# Reading a minibinder interface on a bacterial tautomerase

The target, a bacterial tautomerase: MPYVNIQITREGATTAQKAELIRRTTTMLEEVLNKNPATTFVVIQEIDTDDWGVGGETVTVRRARDAQA

The starting minibinder, 82 residues long: GPDEDDDEVDFQFNITYDAGLGEVRVSYSGNDGSEAYYMLKDDTYYEIDKNGNILAIVIDPNASPIRRDLFRLARLVFEILQ

The binder's first strand pairs with a target strand through backbone hydrogen bonds to target Y3, N5 and Q7. Alongside it, the binder's first helix covers a largely hydrophobic surface that includes target L21, T25, M28 and L33. The loop entering the binder strand meets target M1 and K35, and the loop leaving it lies near target R63.

None of these binders has been made or assayed, so all structures and binding effects are predictions. Each step is compared with the parent sequence, the best design up to that point.

## The paired strand and its flanking loops

What does F13G+R25Y do to the starting binder? Binder F13 pairs with target Y3 and N5 and rests its ring against V4 and L29, while binder R25, on the second strand, has no lasting target contact. The calculation strongly disfavors the pair, and the parent sequence stays. The model cannot place this variant reliably, so there are no new contacts to read. Glycine probably removes hydrophobic packing and loosens the strand, though R25Y may share the blame.

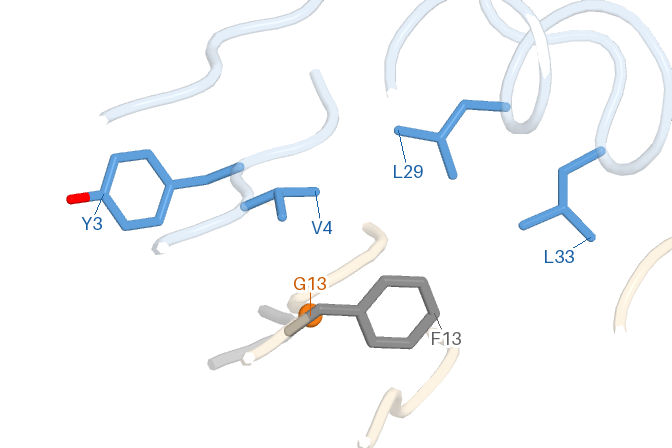
The binder's F13G is shown with the old side chain in gray, the new residue in orange, and target Y3, V4, L29 and L33 in blue. These views use one predicted model apiece and draw its polar contacts as dashes; the text goes by what most predictions agree on, which may be fewer bonds.

How does T16I+G20K compare? Binder T16 lies against target Q7 and W52, and binder G20, in the loop after the strand, only grazes target E11 and R63. Predicted binding is about the same, and neither substitution is kept. Binder I16 retains W52 but loses Q7, K20 leans on target R63, and binder V9 picks up target Y3. Small gains and losses may cancel.

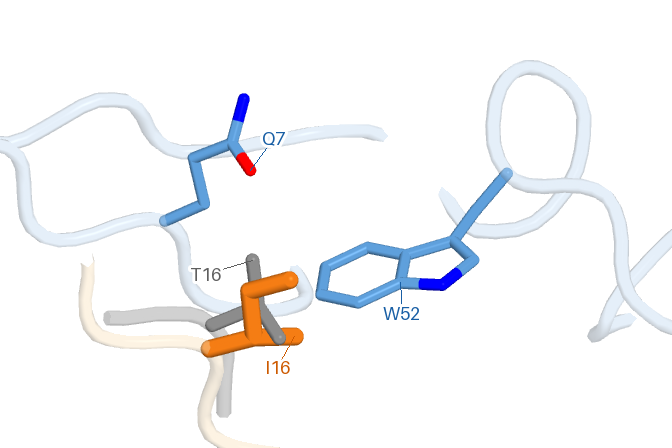
Binder substitution T16I appears beside target Q7 and W52.

What if that same glycine, with its faint contacts to target E11 and R63, changes alone in G20E? This variant is predicted to bind far better and becomes the parent sequence. The glutamate lies against target V54, V59 and R62 and forms salt bridges with R62 and R63. Nearby, binder T16 and D18 gain hydrogen bonds to target Q7 and W52, respectively, while D18 gives up its salt bridge to R63 and binder Y17 loses a backbone bond to target T9. An acid that reaches the neighboring arginines seems to outweigh those losses.

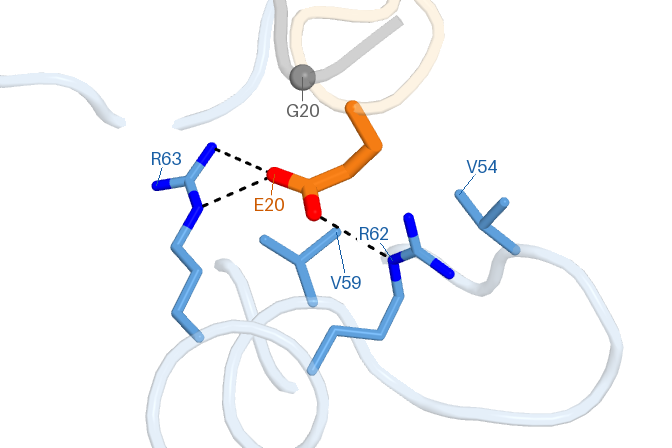
G20E is shown with target V54, V59, R62 and R63, the old binder overlaid on the new pose.

How do aromatic rings fare at both ends of the strand, in D10F+E20W? Binder D10 touches target M1 and hydrogen-bonds to its backbone, and binder E20 holds the target arginines. By the model, the variant is far less likely to bind, so it is dropped. Binder F10 touches target M1 and Y3 without the hydrogen bond, and W20 contacts only target R63. Losing the glutamate's salt bridges is a likely cost, but this step cannot separate the two substitutions.

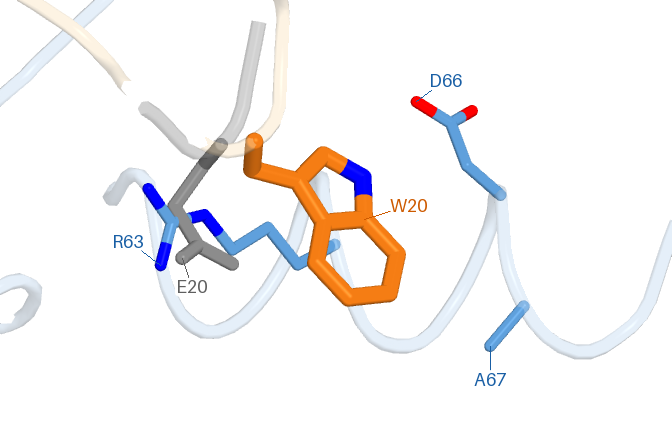
E20W is shown with target R63, D66 and A67, the old binder superimposed on the new pose.

## The helix face and the neighboring strand and loop

What follows from L73F+L76K in the binder helix? L73 sits against target T25 and M28, and L76 against target L21 and R24. Predicted binding is far worse, and both leucines stay. Binder F73 keeps the same partners, but K76 trades its own for target M28, and binder I80 loses its backbone hydrogen bond to target Q17. Lysine plausibly suits a site between a leucine and an arginine poorly, although the bulkier ring at 73 could also shift the helix.

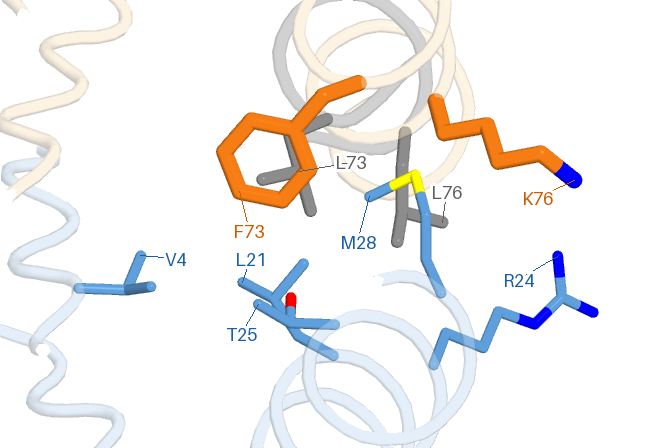
Binder substitutions L73F+L76K face target V4, L21, R24, T25 and M28.

Does D6A+D10L matter in the loop before the strand? Binder D6 has no stable partner on the target, whereas D10 bonds to the backbone of target M1. The pair is heavily disfavored by the calculation and is discarded. Binder A6 remains out of contact, L10 only brushes M1, and binder F11 comes away from target L29 and L33. Both hydrophobic replacements of D10 accompany large losses, suggesting that the aspartate steadies this end of the strand, though neither is tested alone.

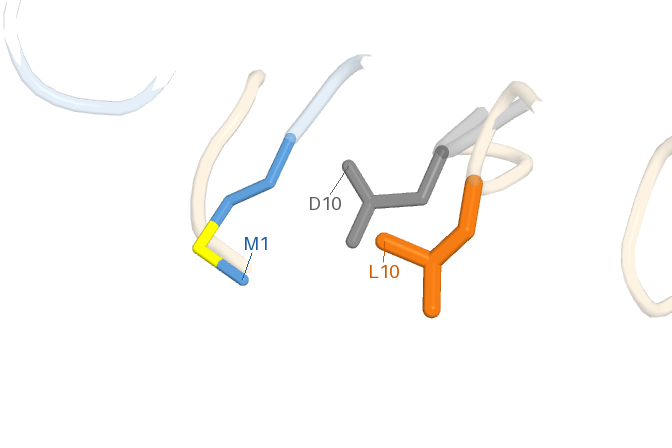
Binder substitution D10L is drawn next to target M1.

Where does F13S+Y17M leave the strand? Binder F13 contacts target V4 and L29, and binder Y17 covers target I8. The variant is predicted to bind worse, so the parent sequence stands. Both new residues keep their backbone hydrogen bonds but lose that side-chain packing. Strand pairing apparently needs support from the side chains, though the cost cannot be assigned to either position.

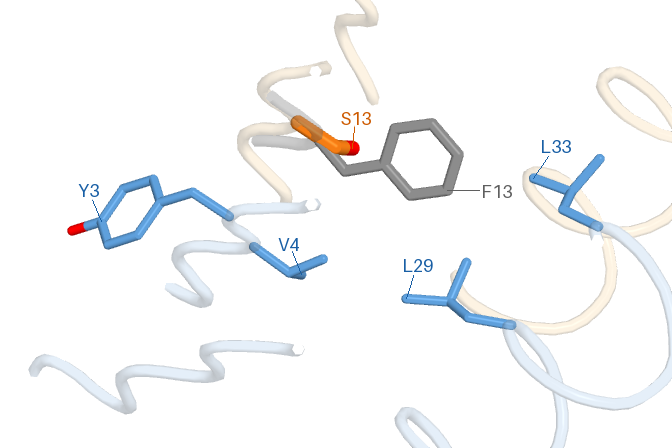
Binder substitution F13S is seen among target Y3, V4, L29 and L33.

What happens when R68L+D69L removes two charges from the helix? Binder R68 scarcely reaches target V32, while D69 lies against target M28, V32 and L33. The calculation favors the pair, and both substitutions enter the parent sequence. Binder L68 still only skims V32, but L69 keeps the aspartate's partners and adds target L29, as binder F11 loses contact with target P2 and L29. Replacing a charge with leucine on this hydrophobic patch is a plausible explanation, although a contribution from L68 cannot be excluded.

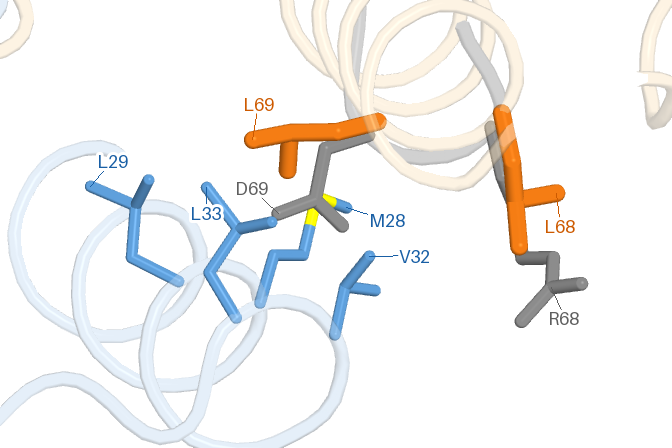
Binder substitutions R68L+D69L are shown with target M28, L29, V32 and L33.

How does the new parent sequence respond to F13K, which replaces the ring lying on target V4 and L29? The model makes this variant much less likely to bind, and it is set aside. Binder K13 keeps the backbone pairing and the V4 contact but loses L29. The likely penalty comes from placing a charge among hydrophobic side chains.

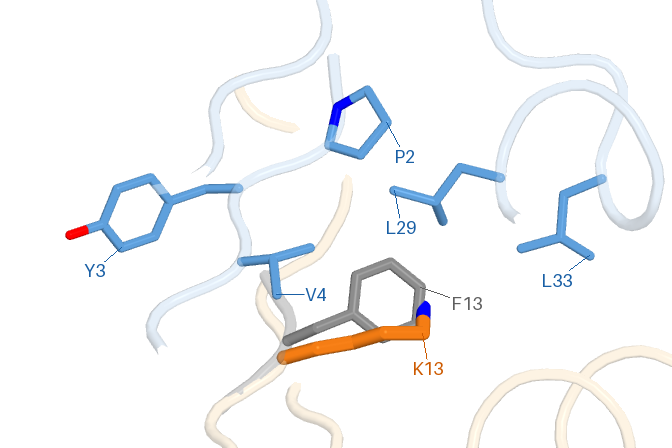
Binder substitution F13K appears with target P2, Y3, V4, L29 and L33.

And how does it respond to F13I, at the same contact with target V4 and L29? The model makes this variant more likely to bind, and I13 is carried forward. Like lysine, isoleucine keeps the pairing and V4 while losing L29, so that loss alone cannot explain the previous step. Here binder F11 regains target P2 and L29. A hydrophobic, beta-branched residue suits a strand, and its smaller size may let F11 settle in.

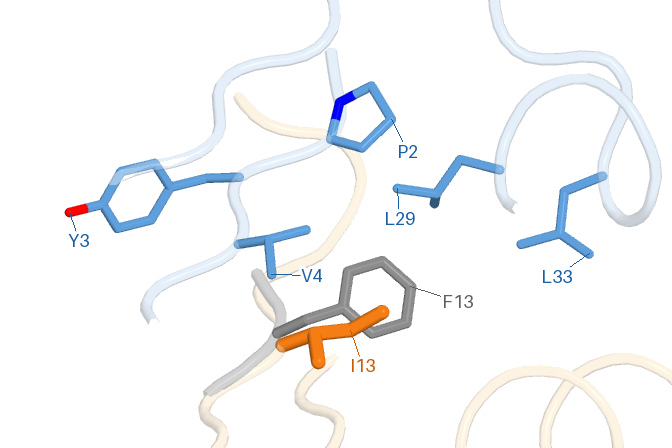
Binder substitution F13I appears with target P2, Y3, V4, L29 and L33.

What comes of E8M+V77I? Binder E8, in the entering loop, makes a backbone hydrogen bond with target M1, and V77 in the helix touches target I6. The calculation has no clear preference, leaving the parent sequence unchanged. Binder M8 keeps the bond, which needs no particular side chain. Binder I77 moves to target L21, and binder E79 gains a salt bridge with target R24, so an added contact does not guarantee a predicted gain.

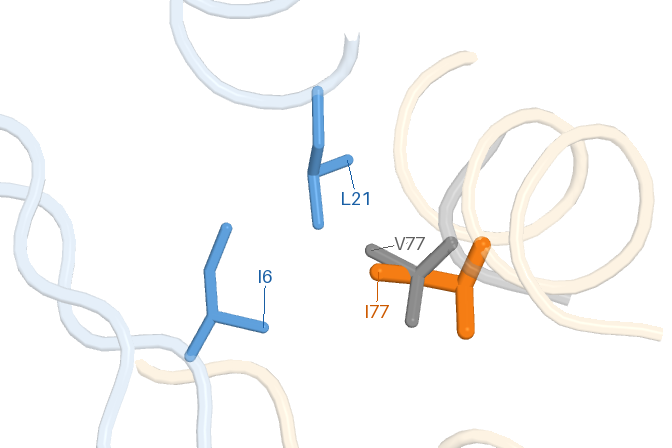
Binder substitution V77I is drawn with target I6 and L21.

Does side-chain branching matter in I80L? Binder I80 rests on target E20 and L21, and its backbone bonds to target Q17. Predicted binding hardly moves, and I80 stays. Leucine reproduces these contacts, suggesting that this part of the helix accepts either shape.

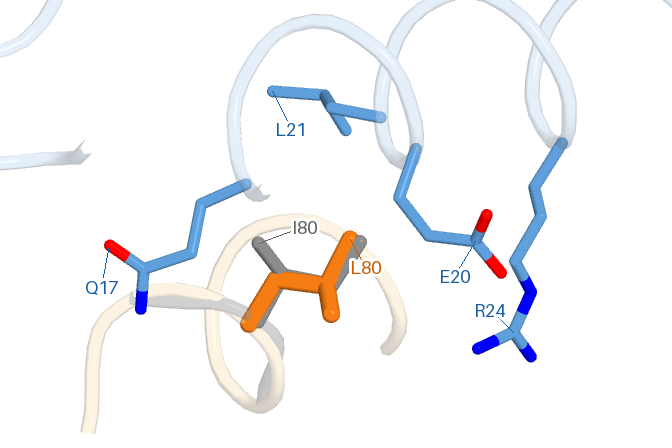
Binder substitution I80L lies by target Q17, E20, L21 and R24.

## The strand's polar residues and the ends of the helix

What is the effect of Q12K, where the binder glutamine lies against target Y3? The variant is about as likely to bind, by the model, and is not adopted. Lysine keeps the Y3 contact, probably because either side chain can lay its methylene groups along the ring.

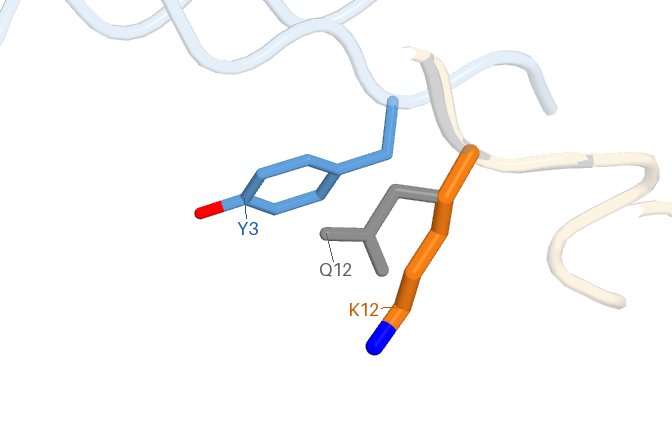
Binder substitution Q12K is shown beside target Y3.

How does D18V+L69Y fare? Binder D18 touches and hydrogen-bonds to target W52, and L69 covers target M28, L29, V32 and L33. The pair is disfavored by the calculation and is not kept. Binder V18 has no persistent target contact, and nearby binder E20 loses target V54 and its salt bridge to R62. Binder Y69 keeps the leucine's partners and adds a hydrogen bond to the backbone of target T25. The lost contacts point toward position 18, though tyrosine's bulk may also count.

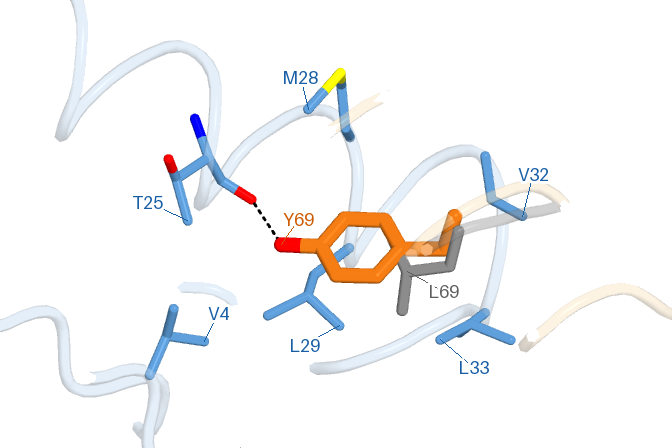
Binder substitution L69Y sits among target V4, T25, M28, L29, V32 and L33.

What does D18P alone do at that hydrogen-bonded contact with target W52? It is predicted to bind worse, and the aspartate remains. Proline still touches W52 but makes no hydrogen bond to it. Binder T16 also loses its bond to target Q7, and binder E20 leaves target V54. Together with the valine variant, this suggests that D18 helps position the end of the strand and the following loop.

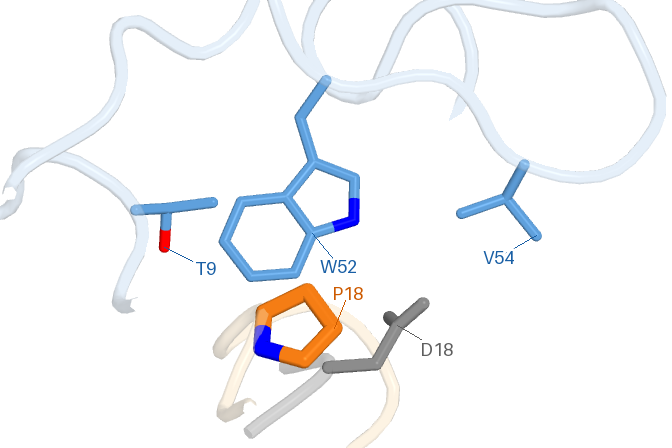
Binder substitution D18P is seen with target T9, W52 and V54.

What about L81V, which shortens a binder helix residue resting on target I8? The prediction is essentially unchanged, and the parent sequence keeps L81. Valine still reaches I8, which may be all this position requires.

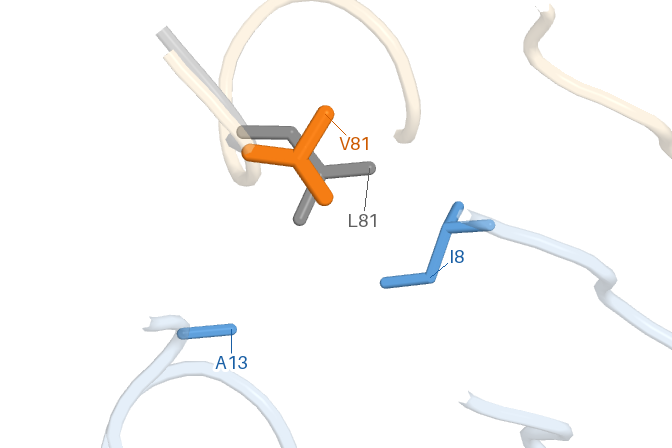
Binder substitution L81V is drawn near target I8 and A13.

## The interface as a whole

The best design in the series carries F13I+G20E+R68L+D69L. Its interface is modelled with confidence, and it is predicted to bind far better than the start.

Its sequence: GPDEDDDEVDFQINITYDAELGEVRVSYSGNDGSEAYYMLKDDTYYEIDKNGNILAIVIDPNASPIRLLLFRLARLVFEILQ

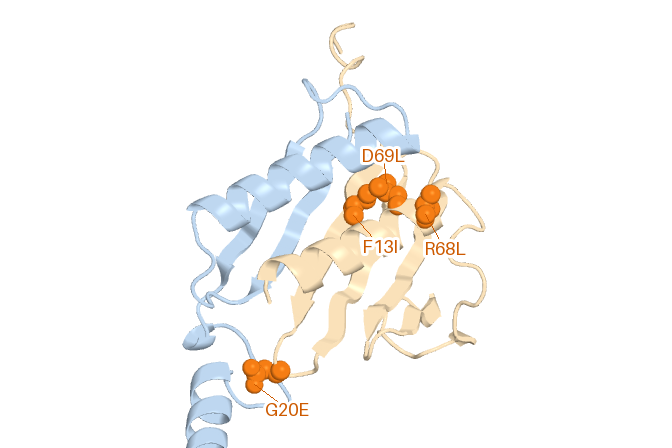
The whole final complex shows the target in pale blue and the binder in pale orange, with side chains that differ from the start as orange spheres.

The predictions favor a binder strand that pairs with target Y3, N5 and Q7 and supplies hydrophobic packing from binder positions 11, 13, 15 and 17. Isoleucine is the best residue tried at 13. Lysine there is strongly disfavored, and glycine and serine appear only in disfavored pairs.

Around the strand, the model prefers acids. Glutamate at binder position 20, facing target R62 and R63, gives the clearest gain. Binder D10 and D18, hydrogen-bonded to target M1 and W52, appear worth preserving, since every variant with a nonpolar replacement is predicted to bind worse.

On the binder helix, the calculation favors an aliphatic face, with leucines at 69, 73 and 76 over the target surface from L21 to L33, and it tolerates the conservative swaps tried at 77, 80 and 81. On the evidence of paired substitutions only, it argues against charges at 69 and 76 and large rings at 69 and 73.